Mutating a nanobody against UPF0102 protein B6I18_06520

Our target is the UPF0102 protein B6I18_06520 from Bacteroidota, or possibly one domain of it: MSKASELGKLGEDIASEFLIKKGFKVIERNWRTGRYEIDIIALDNDTLVFVEVKTRSTDYFIEPELALTKKQQRFIIKAANAYINTHSYDTEARFDIISIVMHPQGKEIKHIDEAFYPYME

Our starting binder is a nanobody of 118 residues: QVQLQESGGGLVQAGGSLRLSCAASGTTFRILLMGWYRQAPGKEREFVATILILGDTYYADSVKGRFTISRDNAKNTVYLQMNSLKPEDTAVYYCAVDLPTFSNELYWGQGTQVTVSS

A model of the two together, with the target as the first chain:
Amino acid sequence: MSKASELGKLGEDIASEFLIKKGFKVIERNWRTGRYEIDIIALDNDTLVFVEVKTRSTDYFIEPELALTKKQQRFIIKAANAYINTHSYDTEARFDIISIVMHPQGKEIKHIDEAFYPYME
Amino acid sequence: QVQLQESGGGLVQAGGSLRLSCAASGTTFRILLMGWYRQAPGKEREFVATILILGDTYYADSVKGRFTISRDNAKNTVYLQMNSLKPEDTAVYYCAVDLPTFSNELYWGQGTQVTVSS
């Protein structure tokens, strides 16, 4: 397993533990349909939340880039729609980002609620 | 609930060596970072060295080339090999760990005294 792949897997584990401690119910990890993948699917009370995990390693404290490209957002929205249709959910979906930075003196986790909306154009 | 047990401190002559150990227990979390800080009397606690779970190591400039940090992930134990010790290395050495929780604060040991005499 490459160093980058190990870091990504570690980041997803951290994010899952983080969400559970925040009171979310994690219902899926690495959910796939065809070409699409969602890192974490969770419930925040009755709200269905699709979570993208971004993990970095740096030698210096640097503010992470938290935005997803429009292409990445569309990809996640399509995957979320597939999940909702398959499981017959009747609630609004929310899209969150968890950003994790590993640096020499610890980790930093940021959780961005409603990082983007399911429709724009 | 993580518990840190430090050992290996003591009195040593300048130019000598010591090896510190710190074992972490009482947790099922993976330990993301293990490291050492030190505090001399009347001074603020300062960074010495850390080793991350994937093996990357970092050192304060004052100890580079003299100190070596390593970890045994199977035993959740971190080591600090201190060579060419100087009187200014005299301090209480604290083990520190970081866990994959939402808290960004480190967990600290009780400290072990290192005294380097001239």

The site has two parts. One is a helical face of the target, with hydrophobic Leu7, Leu10, Ile14 and Phe18 among charged Lys3, Glu6, Asp13, Glu17 and Lys21. The other is a strand-and-loop region running from Met102 to Ile109, with Ser57 to Asp59 nearby. The nanobody meets this surface with all three CDR loops and two framework residues, Tyr37 and Phe47. Numbering is sequential along each chain and follows no antibody scheme.

Every structure and binding effect here is inferred by computation, and none is measured. We build each variant on the best design so far, the reference, and compare the two.

1. We begin with L54F in CDR2 and S103T in CDR3, and computed binding goes down. In the reference, Leu54 rests against the target's Glu6 and Leu7, while the backbone of Ser103 hydrogen-bonds to the target's Lys107. The model cannot place this variant reliably, so we have no new contacts to read. A ring may crowd the helix, but either mutation could be responsible.

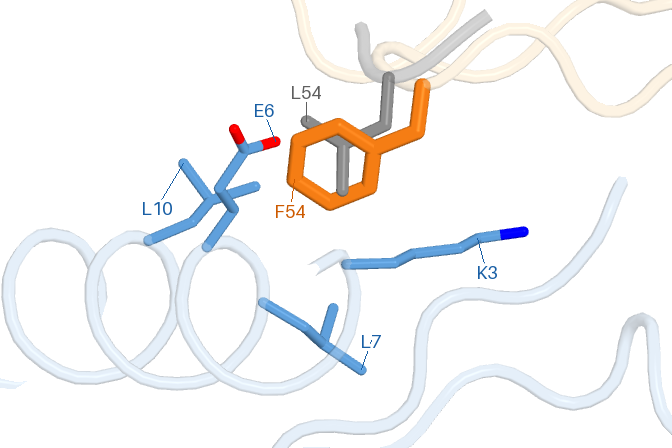
L54F beside the target's Lys3, Glu6, Leu7 and Leu10, with the old side chain gray, the new one orange and target residues blue. The close-ups each come from a single predicted structure, whose polar contacts are dashed; some don't hold up in repeat predictions, and the text doesn't count them.

2. R30T and L32V, both in CDR1, are together predicted to be deleterious. Arg30 forms a salt bridge with the target's Asp13, and Leu32 lies against its Ile14, Met102 and Lys107. The variant's position is uncertain, but threonine cannot supply the charge and valine has less reach, so both contacts may suffer.

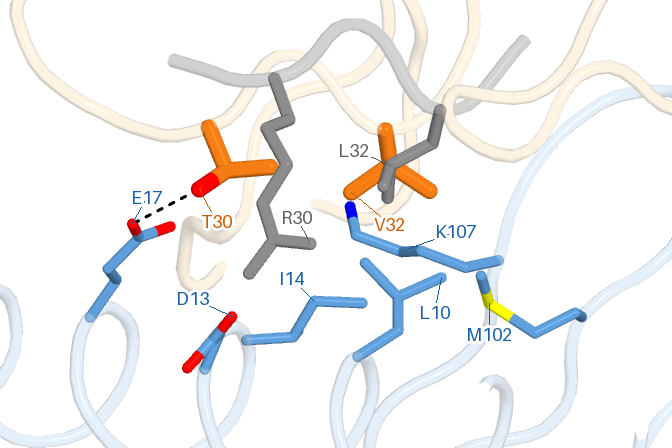
R30T and L32V with the target's Leu10, Asp13, Ile14, Glu17, Met102 and Lys107.

3. With L54W and D56E in CDR2, the nanobody is less likely to bind, by the model. Tryptophan is much bulkier than the leucine lying along the target's helix. Glutamate keeps the charge that Asp56 pairs with the target's Lys3, but carries it one carbon farther out. No dependable arrangement emerges to show which matters.

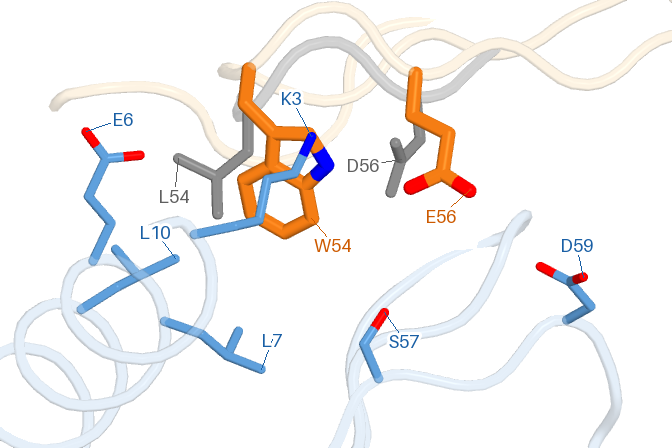
L54W and D56E, laid onto the reference's pose, near the target's Lys3, Glu6, Leu7 and Ser57.

4. F102E, alone in CDR3, is predicted to be beneficial. Phe102 lies against the target's Phe18 and Lys21, and glutamate keeps only the Phe18 contact. Elsewhere, the binder's Asn104 gains a hydrogen bond to the target's Glu108 and Tyr58 settles against its Asp59, while contacts with its Met102 and Ile14 are lost. An acid may suit this lysine-bearing end of the helix, but the contacts do not clearly explain the gain. This variant becomes the reference.

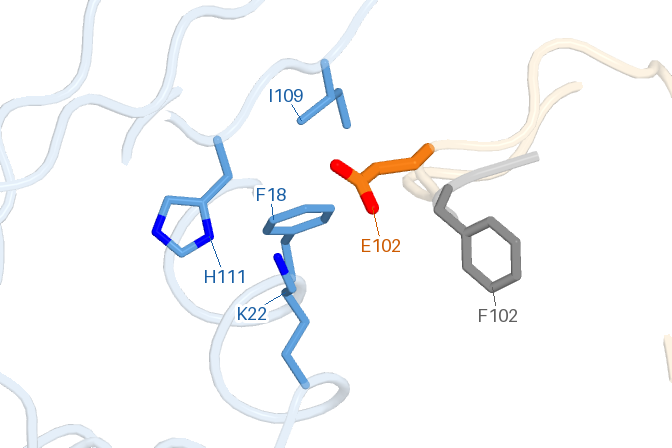
F102E, with the old binder laid onto the new pose, near the target's Phe18, Lys22, Ile109 and His111.

5. Next come T50S and Y58V in CDR2, and computed binding falls sharply. Both original residues touch the target's Pro104; Thr50 also hydrogen-bonds to its backbone, and Tyr58 reaches the target's Asp59. The variant finds no convincing position. Losing a methyl group and an aromatic ring together plausibly leaves the proline poorly covered.

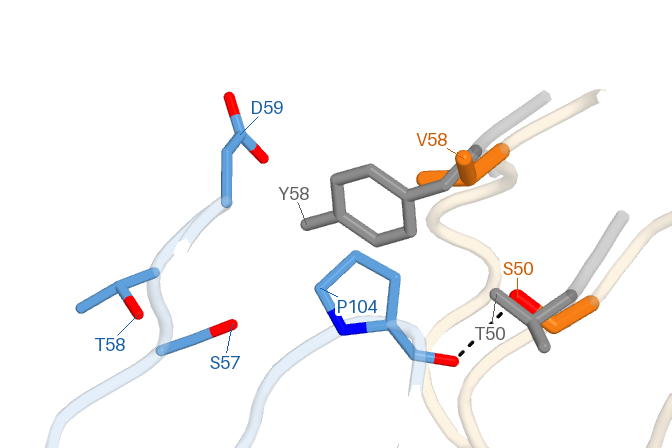
T50S and Y58V with the target's Ser57, Thr58, Asp59 and Pro104.

6. The single CDR3 mutation D98Y is predicted to be deleterious. Asp98 holds the target's Lys107 by both a salt bridge and a hydrogen bond to its backbone. We get no trustworthy structure with tyrosine, which is uncharged and much larger. Because nothing else changes, we can assign the loss to this position, which seems to need a compact acid.

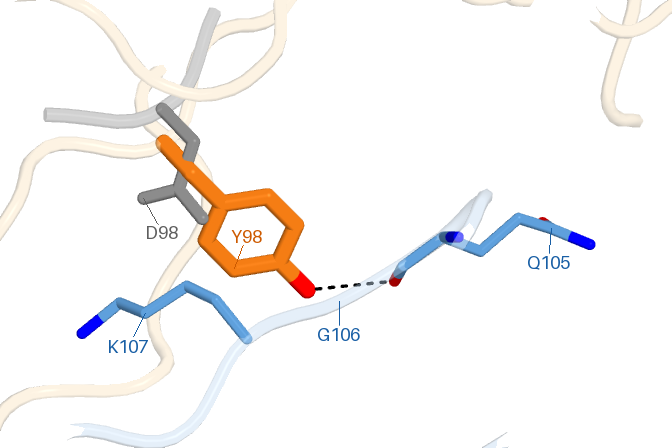
D98Y with the target's Gln105, Gly106 and Lys107.

7. Y58I in CDR2 with L99G in CDR3 makes binding much less likely, by the model. Tyr58 again gives up the ring that covers the target's Asp59 and Pro104. Leu99 bonds to the target's Lys107 through its backbone, which glycine could still do, although its flexibility may loosen the loop. With no reliable placement, both explanations stay open.

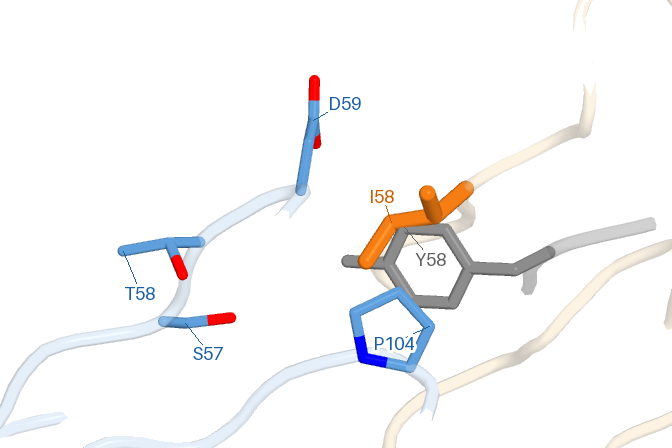
Y58I with the target's Ser57, Thr58, Asp59 and Pro104.

8. Pairing L54F with E102A sends computed binding far down. In the reference, Leu54 fits against the target's Glu6, Leu7 and Leu10, and Glu102 touches its Phe18. The model leaves this complex unresolved. Phenylalanine at 54 is suspect for a second time, but alanine also removes the acid we recently introduced.

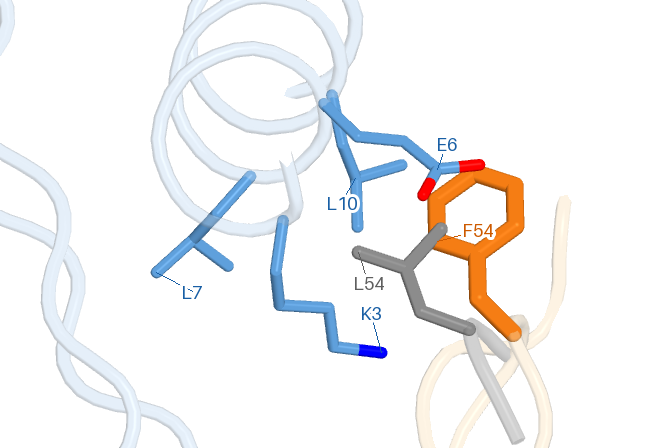
L54F, laid onto the reference's pose, near the target's Lys3, Glu6, Leu7 and Leu10.

9. P100L and E102A, both in CDR3, are predicted to be neutral. Pro100 only grazes the target, whereas leucine reaches its Leu10 and Ile14. Ala102 still touches the target's Phe18 and adds a backbone hydrogen bond to Glu17. Meanwhile, CDR1 loses contacts with the target's Asp13, Glu17 and Lys21, so gains and losses may cancel. Alanine is tolerated here, which casts more suspicion on Phe54 in the previous variant. We keep the reference.

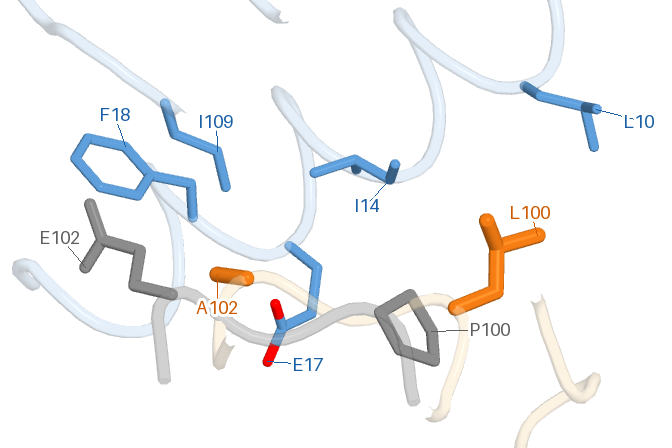
P100L and E102A, with the old binder laid onto the new pose, near the target's Leu10, Ile14, Glu17 and Phe18.

10. With L52Y in CDR2 and T101V in CDR3, computed binding goes up. Leu52 hardly reaches the target, but tyrosine lies against its Met102 and His103 and hydrogen-bonds to the backbone of His103 and Gly106. Position 101 exchanges a backbone bond to the target's Lys107 for contact with its Lys21. The tyrosine, offering both a ring and a hydroxyl, looks the likelier contributor, though the pair does not isolate it. We carry both forward in the new reference.

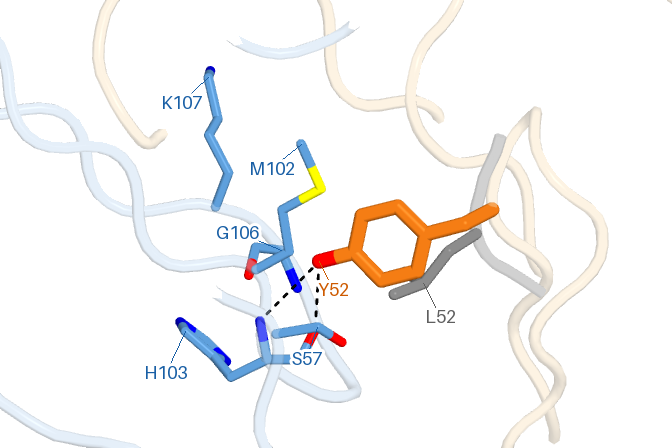
L52Y with the target's Ser57, Met102, His103, Gly106 and Lys107.

11. Y58F in CDR2 and P100L in CDR3 leave computed binding about level. Phenylalanine covers the target's Pro104 as tyrosine does, suggesting that the ring matters more than the hydroxyl. At 100, leucine keeps the target's Ile14 and trades Glu17 for Leu10, with no evident net benefit. Neither mutation is kept.

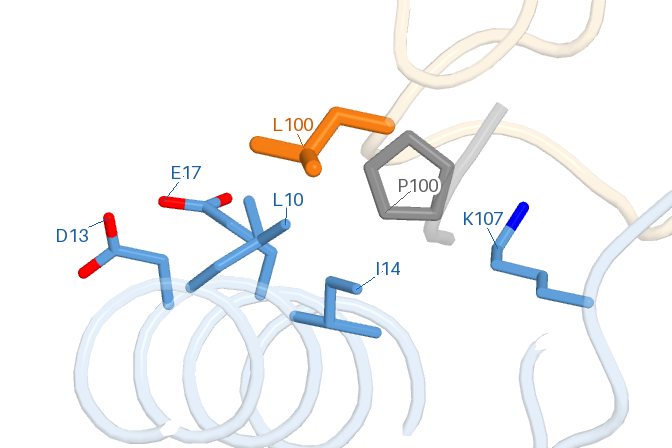
P100L with the target's Leu10, Asp13, Ile14, Glu17 and Lys107.

12. L33F in CDR1 with N104Y in CDR3 is predicted to be strongly deleterious. Leu33 sits against the target's Gln105, and Asn104 just brushes its Lys107 and Glu108. Either new ring could demand more room than is available, but the variant's placement is too doubtful to say.

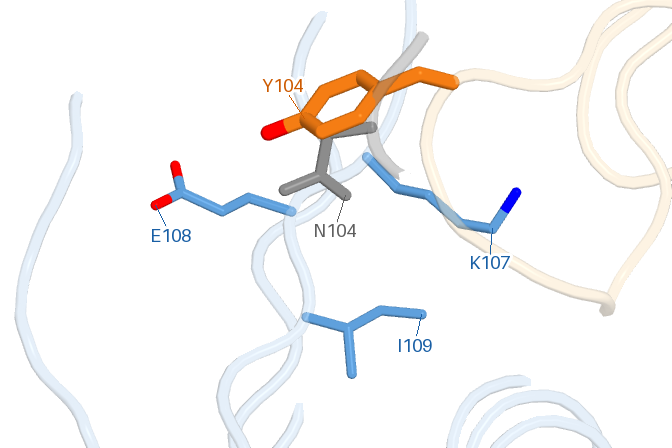
N104Y with the target's Lys107, Glu108 and Ile109.

13. After the lone CDR1 mutation L32E, the nanobody is far less likely to bind, by the model. Leu32 nestles among the target's Leu10, Ile14, Met102 and Lys107, spanning both parts of the site. No credible complex emerges with glutamate. The likely reason is the cost of burying a charge in a largely hydrophobic patch, even with a lysine nearby.

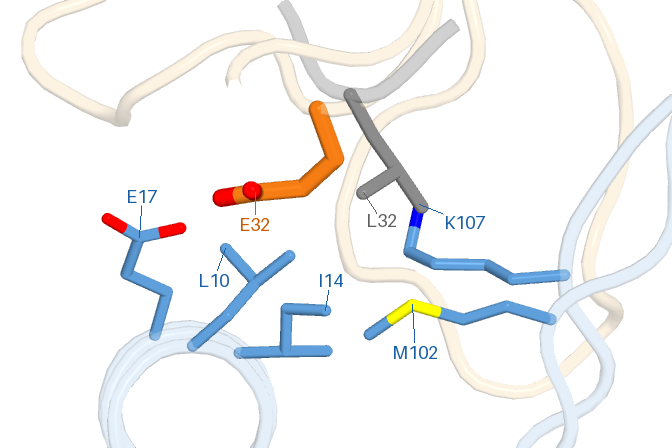
L32E with the target's Leu10, Ile14, Glu17, Met102 and Lys107.

14. Combining R30A in CDR1 with L99P in CDR3 lowers computed binding by a wide margin. Alanine loses the salt bridge to the target's Asp13 and makes no lasting contact of its own. Pro99 retains the backbone hydrogen bond to the target's Lys107, and a few contacts appear elsewhere. The missing arginine is the most visible cause, consistent with variant 2, although proline may also strain the loop.

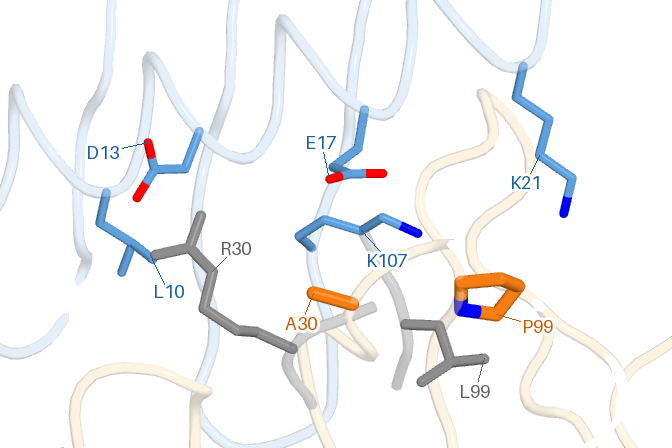
R30A and L99P with the target's Leu10, Asp13, Glu17, Lys21 and Lys107.

15. Y52L in CDR2 and N104P in CDR3 are jointly predicted to be deleterious. The restored leucine touches the target's Met102 but loses the His103 contact and both hydrogen bonds to the target's backbone. Position 104 remains at the fringe of the interface. This supports a role for Tyr52, without excluding an effect of proline on the shape of CDR3.

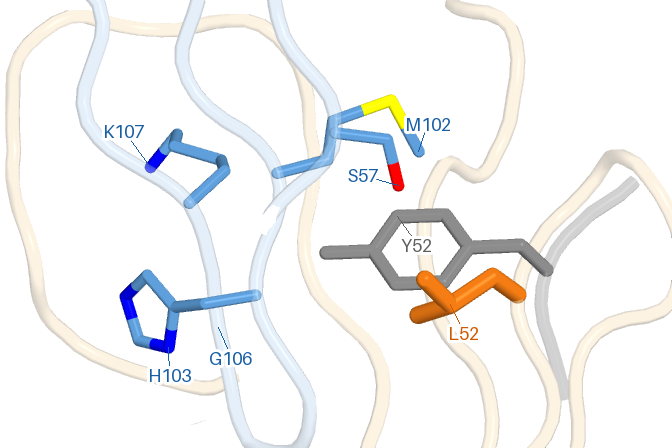
Y52L with the target's Ser57, Met102, His103, Gly106 and Lys107.

16. F29E in CDR1 with S103L in CDR3 makes binding more likely, by the model. Phe29 only skims the target's Glu17, and glutamate makes no persistent contact. Ser103 is similarly marginal, but leucine reaches the target's Phe18 and Ile109. Its neighbours also engage: Val101 meets the target's Phe18, Glu102 forms a salt bridge with Lys21, and Pro100 bonds through its backbone to Lys107. Leucine may seat the whole loop, though Glu29 could contribute indirectly. Both mutations enter the reference.

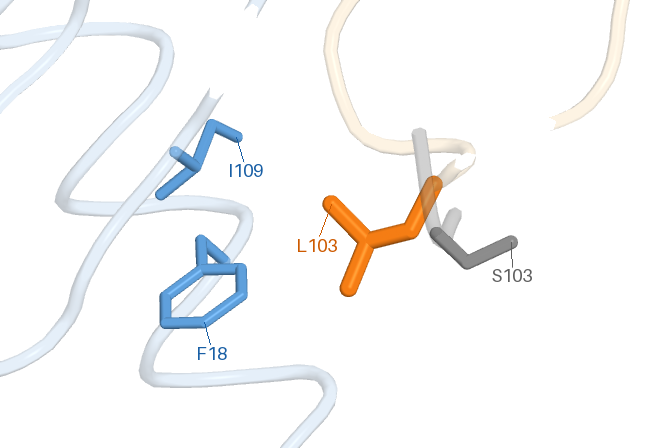
S103L with the target's Phe18 and Ile109.

17. With L33I in CDR1 and L103N in CDR3, computed binding drops steeply. Asparagine puts a polar amide where leucine covers the target's Phe18 and Ile109. Isoleucine branches closer to the backbone than Leu33 and may fit less well against the target's Gln105. The model settles on no clear arrangement, so we cannot apportion the loss.

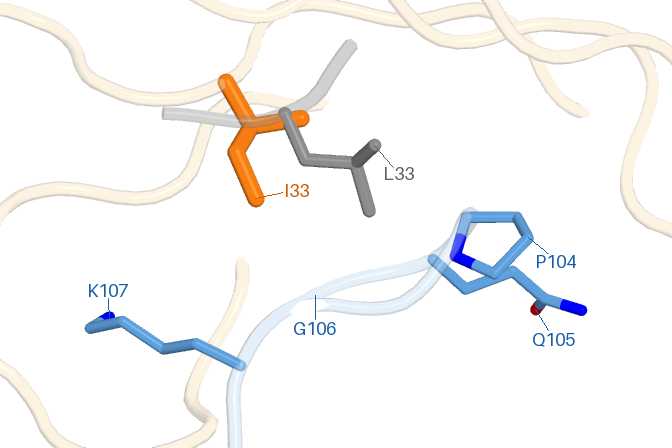
L33I with the target's Pro104, Gln105, Gly106 and Lys107.

18. The CDR2 pair L54Y and D56V is predicted to be deleterious. Tyr54 keeps the target's Leu7 and Leu10 but loses Glu6. Valine gives up the salt bridge to the target's Lys3 and the hydrogen bond to its Ser57, leaving only a faint touch on Asp59. Both positions lose something, and both may count.

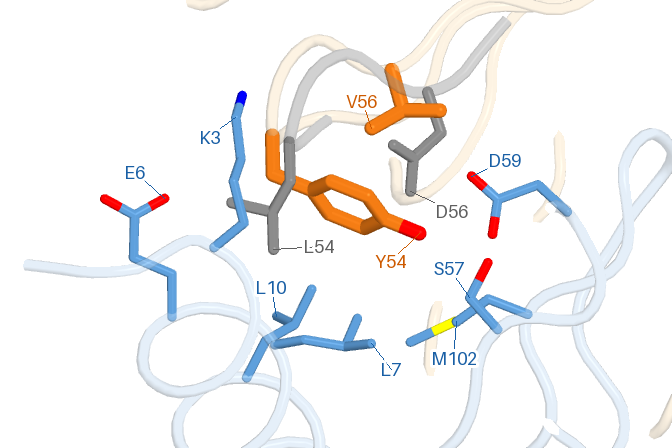
L54Y and D56V with the target's Lys3, Glu6, Leu7, Leu10, Ser57 and Asp59.

19. L54F in CDR2 with L106I in CDR3 brings computed binding down. Phe54 touches the target's Leu7 and Leu10 and exchanges Glu6 for Met102, while position 106 stays barely in contact with Gln105. Across the interface, the binder's Pro100 loses its bond to the target's Lys107, and Leu103 loses Ile109. The ring may shift the whole nanobody, although Ile106 could also disturb its own loop.

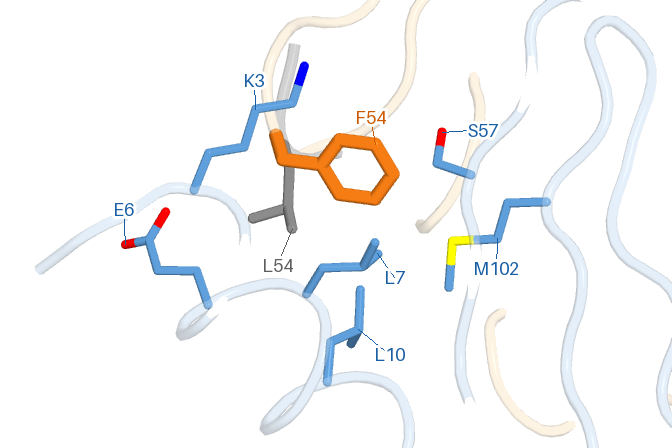
L54F with the target's Lys3, Glu6, Leu7, Leu10, Ser57 and Met102.

The best design overall is variant 16, carrying F29E, L52Y, T101V, F102E and S103L: QVQLQESGGGLVQAGGSLRLSCAASGTTERILLMGWYRQAPGKEREFVATIYILGDTYYADSVKGRFTISRDNAKNTVYLQMNSLKPEDTAVYYCAVDLPVELNELYWGQGTQVTVSS

It is predicted to bind far better than the starting nanobody, with moderate confidence in the modelled interface.

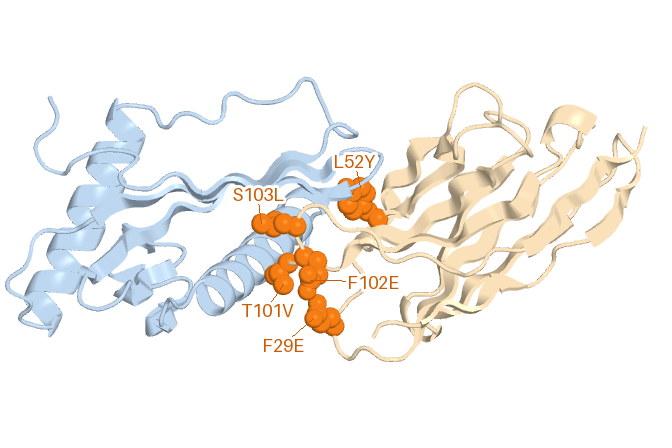
The final complex, with the target pale blue, the binder pale orange and side chains that differ from the start as orange spheres.

So what does this target want? On its hydrophobic surfaces, the predictions favor leucines: Leu32 between the target's Ile14 and Met102, Leu54 along its Leu7 and Leu10, and Leu103 over its Phe18 and Ile109. Around the target's loop, they favor Tyr52 bonding to the backbone of His103 and Gly106, and an aromatic ring at 58 over Pro104. The binder's Thr50 also bonds to that proline's backbone, while Leu33, Tyr37 and Phe47 surround the target's Gln105.

They also favor matched charges: the binder's Arg30, Asp56, Asp98 and Glu102 pair with the target's Asp13, Lys3, Lys107 and Lys21, respectively. CDR3 holds Lys107 through backbone hydrogen bonds as well. There appears to be some latitude for leucine at 100, alanine at 102 or phenylalanine at 58.

The clearest things to avoid, each tested alone, are an acid at 32 and tyrosine in place of Asp98. On the evidence of paired mutations, the predictions also disfavor an aromatic ring at 54, a small branched side chain at 58, replacing Leu33, removing Arg30 and putting a polar residue in place of Leu103.